Q: The target is a zinc finger DNA binding protein from Haemaphysalis longicornis: MAGNAKEIMKALEDFKREMRTELRSVKDSVKFCSDTCDETKAIGAGLKALRQEIAHLLEANEALQDENKRLTRRVDELEQYTRLNNLEIKGISSDEDPVDVVKKIGDVLKEPVSSHDIDTCHRIPTRKPGETNIVVRFVRRDKRHALLAKARKQKLTTKQLGLSQANAVYVNEHLTQANKQLLGAAIARKKEVAWKFVWTSAGKVFARKDEHMDAVRIQDLSDLTKMTK

The starting design is an 86-residue minibinder: SAIREKIANDTATFDELFDAAKEDPDDPEIAEALARYLERHVRSPPDVDAVRFQLRFYLSSDDGEDNKVLETALDLVREISDRLDQ

Structure prediction before any mutation:
Amino acid sequence: MAGNAKEIMKALEDFKREMRTELRSVKDSVKFCSDTCDETKAIGAGLKALRQEIAHLLEANEALQDENKRLTRRVDELEQYTRLNNLEIKGISSDEDPVDVVKKIGDVLKEPVSSHDIDTCHRIPTRKPGETNIVVRFVRRDKRHALLAKARKQKLTTKQLGLSQANAVYVNEHLTQANKQLLGAAIARKKEVAWKFVWTSAGKVFARKDEHMDAVRIQDLSDLTKMTK
Amino acid sequence: SAIREKIANDTATFDELFDAAKEDPDDPEIAEALARYLERHVRSPPDVDAVRFQLRFYLSSDDGEDNKVLETALDLVREISDRLDQ
Repeated sequence: MAGNAKEIMKALEDFKREMRTELRSVKDSVKFCSDTCDETKAIGAGLKALRQEIAHLLEANEALQDENKRLTRRVDELEQYTRLNNLEIKGISSDEDPVDVVKKIGDVLKEPVSSHDIDTCHRIPTRKPGETNIVVRFVRRDKRHALLAKARKQKLTTKQLGLSQANAVYVNEHLTQANKQLLGAAIARKKEVAWKFVWTSAGKVFARKDEHMDAVRIQDLSDLTKMTK
Repeated sequence: SAIREKIANDTATFDELFDAAKEDPDDPEIAEALARYLERHVRSPPDVDAVRFQLRFYLSSDDGEDNKVLETALDLVREISDRLDQ
């Protein structure tokens, strides 16, 4: 009977040892899960802080983009302002001296132009090979404005200038590339919303719905939203 | 296609005829339709100003050279303007 009691006690001690080992493994697993949960909470707090920082950076980015647009508009306006004494002449495809062409145009339009009226005058290339436009800078804006006003009301041809062909000649404001693009966008918007008038004056783009409405100045692409049906 | 139907029905707008003339710069049907439109609808100095500006802007661009339809239209607008000034 003592041998049987001794075997039962050994089996009980073996079972106790196995149970303690399994309980230690469970405790280790619970500690690992608890530590992981704590780490996950810290990550969550970090994500909240990062989301707040991202929101601040997005606001700052938007403010900088708005300031960039404002500064770009100011640069474009200053560039156009420097061109208020200028005219651009299209349709003179010959090798004629640009100054002589401007003087001939003045004579045809009955707005005489002397050498003293001209600050600079030169040809600029076009996309078509062998064709150039003339850019003339007048000393006085009054002379530039008078010539432009007369050129808008009268047909000009190269024949009237004493040249060999009867090609159309156009005297226009010397718009910056940005203002040419803005004008084109305003014309497209006019068509879209059925407004009647888009024009330039003193290098500025204007639109008007009809003869009964006030003119609206278009200073950048965002101003196109001022043109509504 | 759609513009030709509007020309036949005499319902095309200035901007529709203008856009058609960009596509077919020598087409006599478009030229005739545009002339009819201008004689009928350009009746005041503001109308002249609007149409003349748009024609001059396009014709003075690199894309506008050799467009006989629009050049003829601009000539007609100048004639209409002269008649209105009397």

Where do they meet?

A: Binder helix 4 lies against the target's Y170, L183, I187, F197 and W199. The acidic loop after it faces target K90, R127 and K128, while helix 2 reaches target K190 and K191, and helix 5 reaches K155. Every structure and outcome here is a computed prediction, with no lab measurement behind it. Each round is compared with the baseline, the best design so far.

Q: What do R52Y and F53Y do?

A: In helix 4, R52 grazes target R152 and K153, and F53 rests against L183, V198, W199 and T200. The pair is expected to leave affinity about unchanged, so the baseline stays. Y52 hydrogen-bonds to the target's R152 backbone, while Y53 lies against R152 and W199. The new contacts may offset the lost hydrophobic ones.

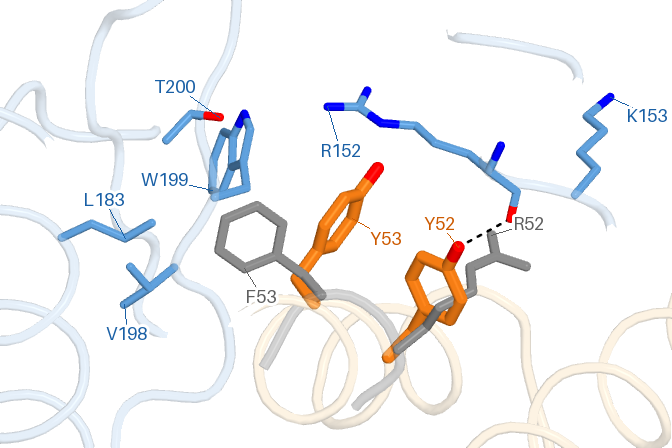
R52Y and F53Y near target R152, L183 and W199, with old side chains gray, new ones orange and target residues blue. These views use one predicted model apiece and draw its polar contacts as dashes; only those that persist from model to model count as bonds in the text.

Q: What about R56K with D62N?

A: R56, in helix 4, touches target R152 and hydrogen-bonds to N172 and the V171 backbone. Loop residue D62 forms salt bridges with target K90 and R127. These edits are predicted to destabilize the complex greatly, and no reliable binding arrangement emerges. Lysine lacks arginine's branched hydrogen-bonding group and asparagine lacks aspartate's charge, so either could be responsible.

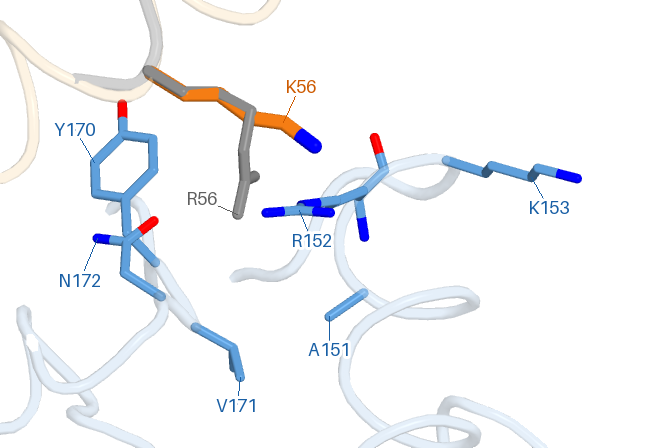
R56K, overlaid on the baseline pose, near target R152, V171 and N172.

Q: And F53D with D75E?

A: F53 sits on the target's hydrophobic patch, and D75, in helix 5, pairs with target K155. This round is expected to reduce affinity sharply. E75 keeps the salt bridge, but D53 only skims target V198 and W199, and binder E65 stops resting against K128. Putting a charge on a nonpolar surface is the likelier cause, though neither edit is tested alone.

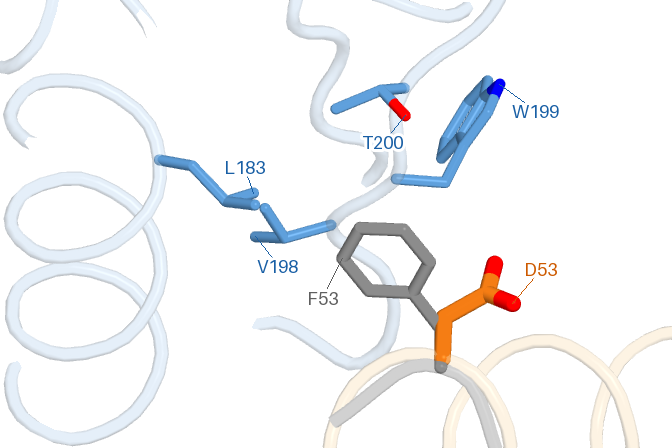
F53D beside target L183, V198, W199 and T200.

Q: How do E65D and D75N fare?

A: Loop residue E65 forms salt bridges with target K90 and K128, near the like-charged E131, and D75 pairs with K155. The combination is predicted to destabilize the complex severely. The binder cannot be placed with confidence, leaving both the shorter reach at 65 and the lost charge at 75 as suspects.

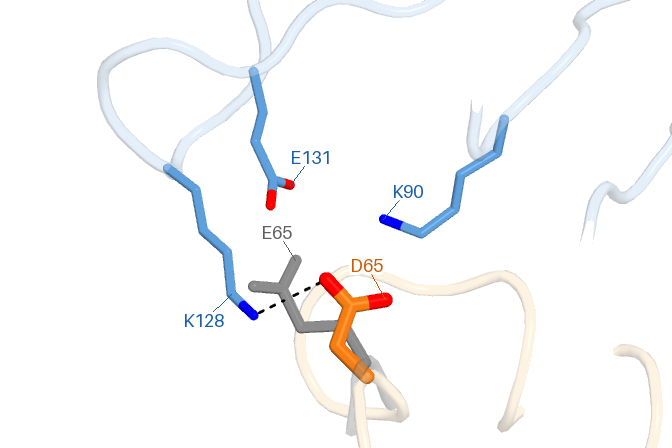
E65D with target K90, K128 and E131.

Q: What does E65D do alone?

A: It shortens that same lysine-facing side chain by one methylene and keeps the charge. This is expected to reduce affinity greatly, again without a dependable structure, so D75N is not needed to explain the previous round. Aspartate may be too short to reach the target's lysines comfortably.

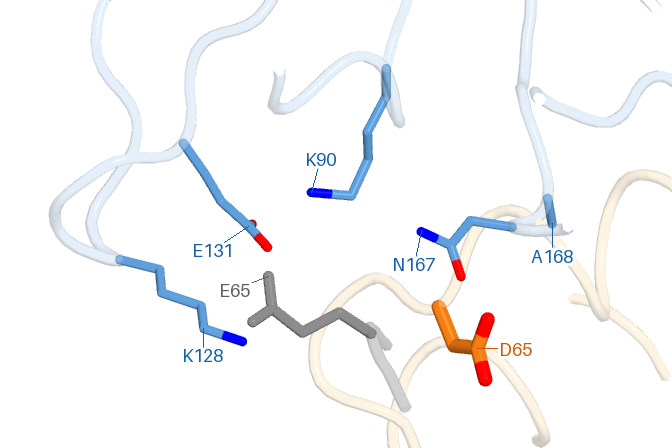
E65D, superimposed on the baseline pose, near target K90, K128 and E131.

Q: What happens with D62W and L74M?

A: D62 bridges target K90 and R127, while L74, in helix 5, only brushes Y170. The edits are predicted to destabilize the complex strongly, and the binder's position becomes uncertain. A bulky neutral ring plausibly suits this basic patch poorly, but a contribution from M74 cannot be excluded.

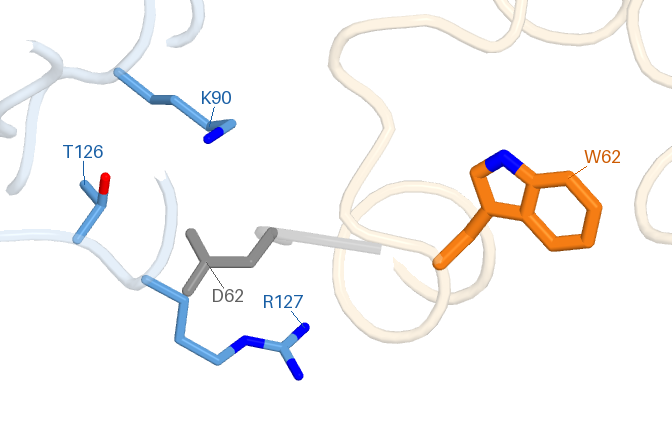
D62W, overlaid on the baseline pose, near target K90, T126 and R127.

Q: And D47E?

A: D47, in helix 4, makes only glancing contact with target F197. The edit is expected to enhance affinity substantially, and it enters the baseline. E47 forms a salt bridge with target K196, although it also lies near the acidic E211. The extra methylene probably brings the carboxylate within reach of the lysine.

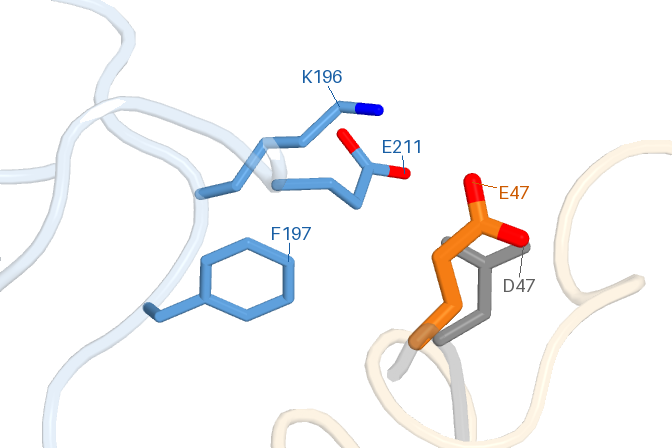
D47E among target K196, F197 and E211.

Q: What about P46L with S61T?

A: P46, in helix 4, rests on target F197, and loop residue S61 grazes K90. This pair is predicted to destabilize the complex and is dropped. L46 touches target F197 and E211, while T61 still only grazes K90. These contacts do not explain the loss.

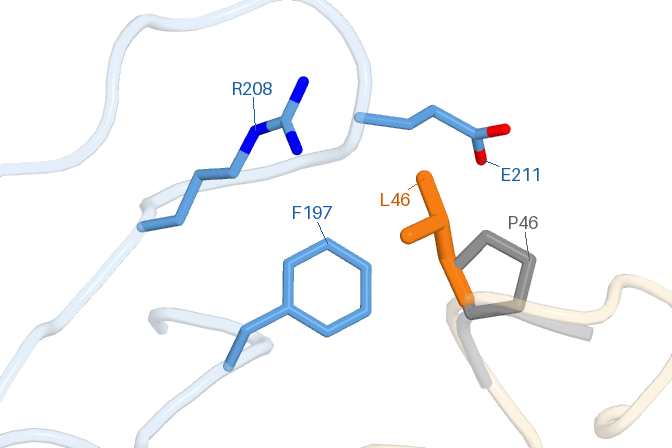
P46L beside target F197, R208 and E211.

Q: How does D15A with E65D turn out?

A: D15, in helix 2, pairs with target K190 and touches K191. In this baseline, E65 pairs with target K128. The round is expected to reduce affinity steeply, and it yields no trustworthy arrangement. E65D did similar damage alone, so the cost of removing the charge at 15 is unknown.

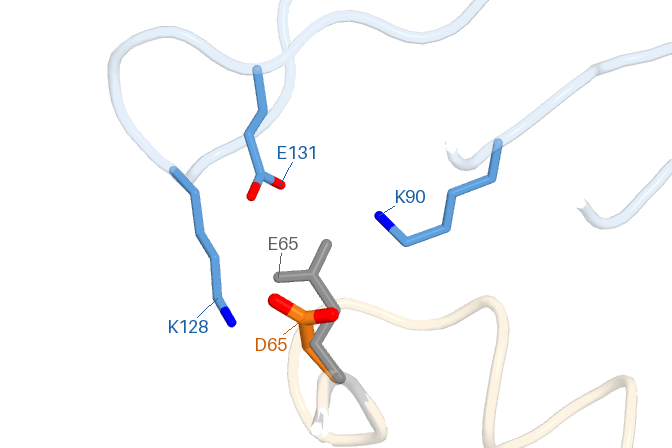
E65D, placed on the baseline pose, near target K90, K128 and E131.

Q: What do Q54Y and L59M do?

A: Both are in helix 4. Q54 touches target I187 and hydrogen-bonds to K190, and L59 leans on Y170. The edits are predicted to destabilize the complex greatly. The I187 and Y170 contacts survive, but Y54 bonds to target K191 instead. Elsewhere, binder E47 and R78 gain contacts while E65 loses its packing against K128. Tyrosine may be too bulky here, though the contacts hardly account for so large an effect.

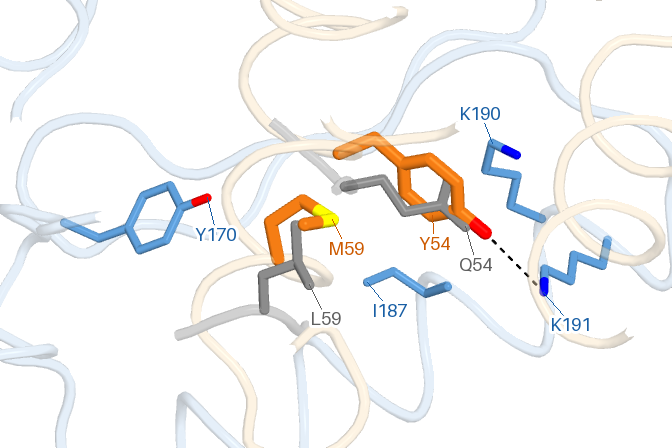
Q54Y and L59M with target Y170, I187, K190 and K191.

Q: And E47D with R56T?

A: E47 pairs with target K196, and R56 hydrogen-bonds to V171 and N172. Together the edits are expected to reduce affinity. D47 loses the salt bridge yet stays near target E211, and T56 scarcely reaches Y170 and N172. Undoing the earlier gain at 47 could be enough, so threonine's share is unclear.

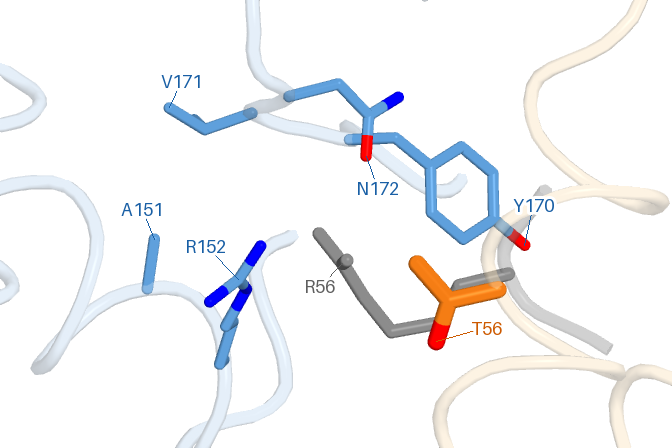
R56T near target R152, Y170, V171 and N172.

Q: What does P46I do?

A: P46 lies against the ring of target F197. With isoleucine, predicted stability is essentially unchanged, and proline stays. I46 keeps that contact, suggesting that proline's ring is dispensable, although leucine fared worse when combined with S61T.

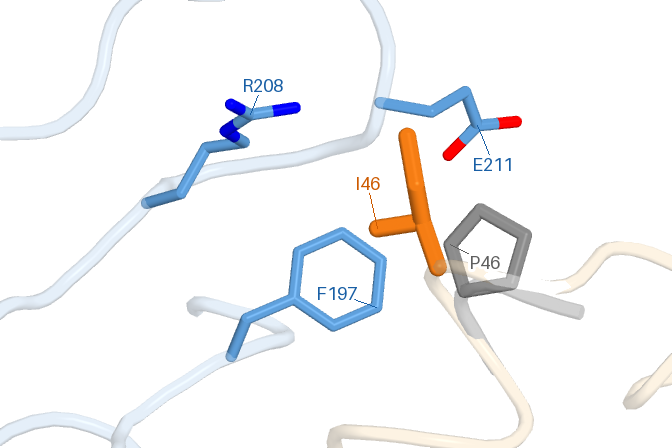
P46I beside target F197, R208 and E211.

Q: How about S61D with R78Y?

A: S61 brushes target K90, and R78, in helix 5, lies against K155. The pair is predicted to stabilize the complex, and both edits are carried forward. Y78 spreads across target K153, Q154 and K155, while D61 still only brushes K90. Binder R52, R56 and S60 gain contacts, but E65 loses K128, so that salt bridge alone may not explain its sensitivity. Removing a positive charge and adding a negative one probably suits this basic surface, though neither edit is isolated.

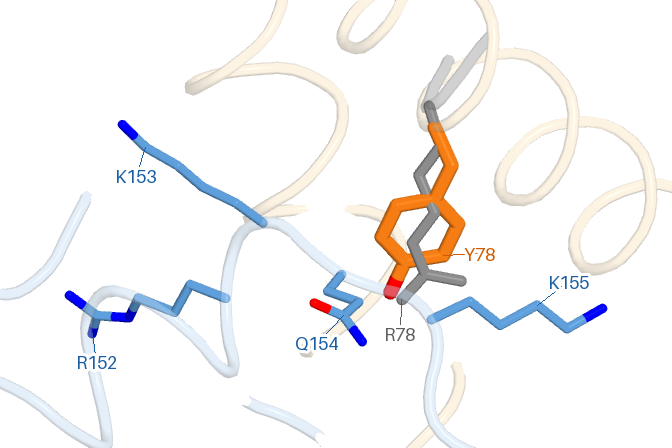
R78Y alongside target R152, K153, Q154 and K155.

Q: What comes of D62E and E71A?

A: D62 now pairs with target K90, touches T126 and hydrogen-bonds to N133. E71, in helix 5, has no consistent target partner. Affinity is expected to stay much the same, so neither edit is kept. E62 bridges target K90 and R127, and binder D61 and E65 gain salt bridges, but S60 and G64 lose backbone hydrogen bonds. The loop seems to trade one set of contacts for another.

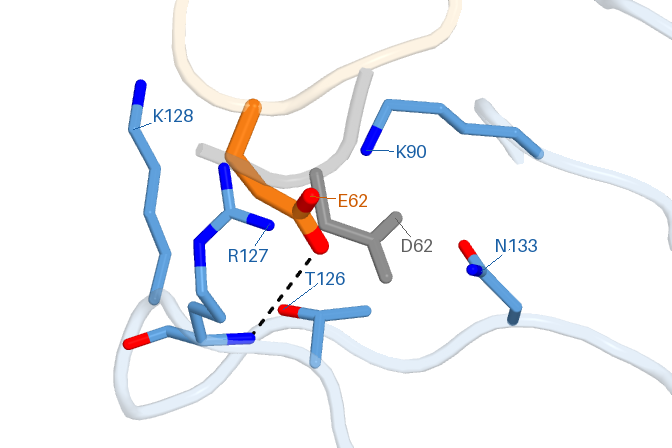
D62E among target K90, T126, R127, K128 and N133.

Q: And D63E?

A: Loop residue D63 lies against target R127 and forms a salt bridge with it. The edit is predicted to have little effect on stability, and the baseline holds. E63 keeps both interactions, and binder F53 picks up target R152. The flexible R127 can probably accommodate either length of acid.

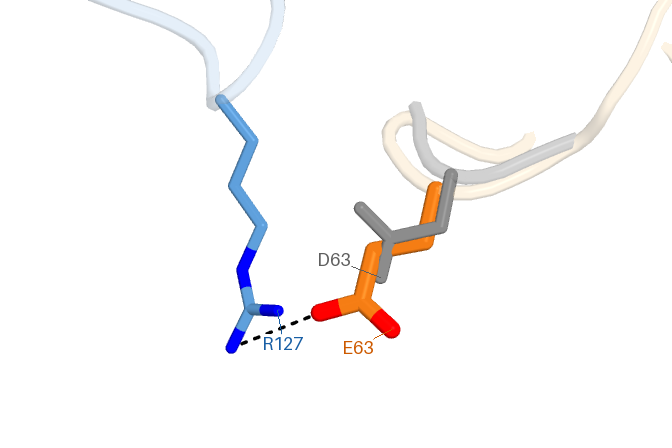
D63E next to target R127.

Q: What about F18Y with E71K?

A: Neither F18, in helix 2, nor E71 keeps up a contact with the target. The pair is expected to enhance affinity, and both join the baseline. Y18 just reaches target I187, and K71 remains without a partner. Binder F57 gains target G184, and D61 and D62 gain interactions with R127, while S60, D62 and D63 give up other contacts. The benefit may be indirect, since the edited residues' own contacts do not explain it.

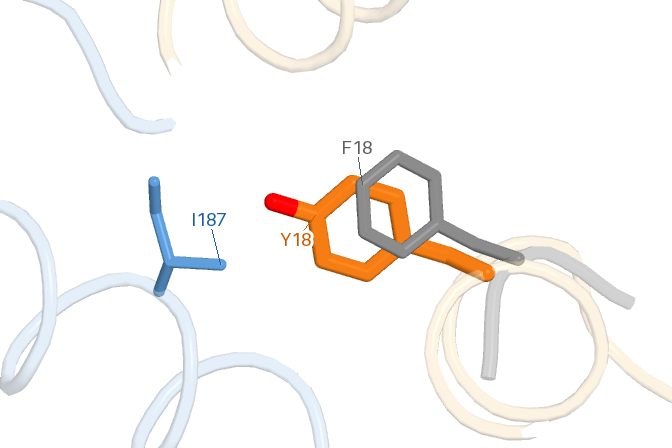
F18Y near target I187.

Q: How do F53Y and R56T fare together?

A: F53 touches target R152, L183, W199 and T200. R56 lies against target Y170 and hydrogen-bonds to V171 and N172. The edits are predicted to destabilize the complex. Y53 loses R152 but adds a hydrogen bond to T200, T56 keeps only Y170, and the binder's loop contacts shift. Losing arginine's hydrogen bonds is a plausible cause, but tyrosine may contribute.

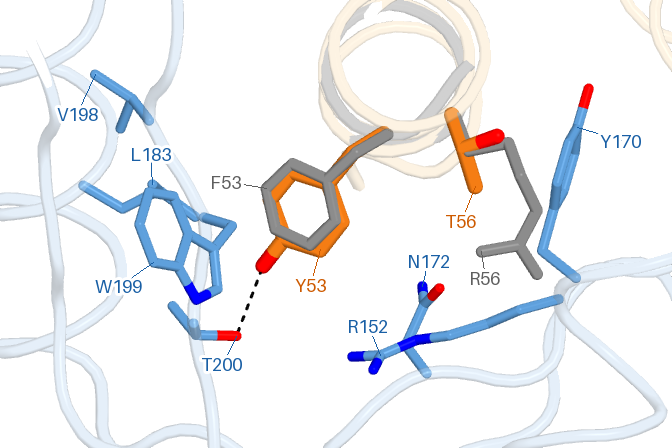
F53Y and R56T with target R152, Y170, N172, W199 and T200.

Q: Which design is best overall?

A: The one carrying F18Y, D47E, S61D, E71K and R78Y. Its interface is modelled with confidence, and together these edits are expected to enhance affinity greatly over the start.

Its sequence is: SAIREKIANDTATFDELYDAAKEDPDDPEIAEALARYLERHVRSPPEVDAVRFQLRFYLSDDDGEDNKVLKTALDLVYEISDRLDQ

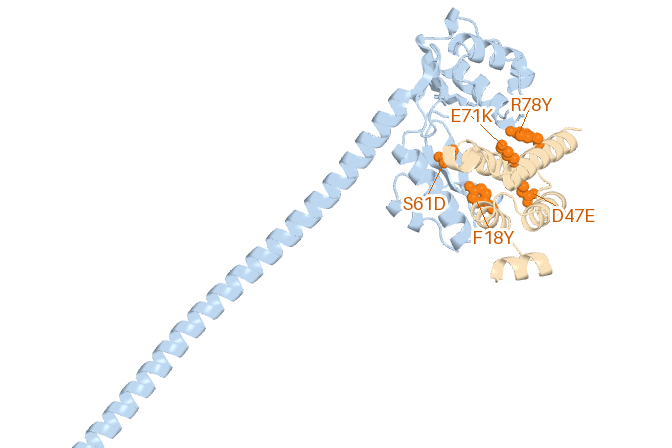
The whole final complex, with the target pale blue, the binder pale orange and side chains that differ from the start as orange spheres.

Q: What does this target want from a binder?

A: The predictions favor a hydrophobic helix face flanked by acids. At the center, binder F53 and F57 cover the target's L183, I187 and W199 region, P46 and A50 meet F197, and L59 meets Y170. Binder Q54 and R56 supply hydrogen bonds, and tyrosine at 78 fits along target K153 to K155.

Around them, binder D15, D19, E47, D75 and the acidic loop from 61 to 66 meet the target's lysines and R127. The clearest single-edit evidence concerns length: glutamate is strongly favored over aspartate at 47 and 65, whereas either serves at 63, and apparently at 62.

The predictions argue most directly against shortening E47 or E65. With less certainty, because the edits come in pairs, they also disfavor an acid at 53, a neutral residue at 62, replacing R56, and combining Q54Y with L59M or P46L with S61T.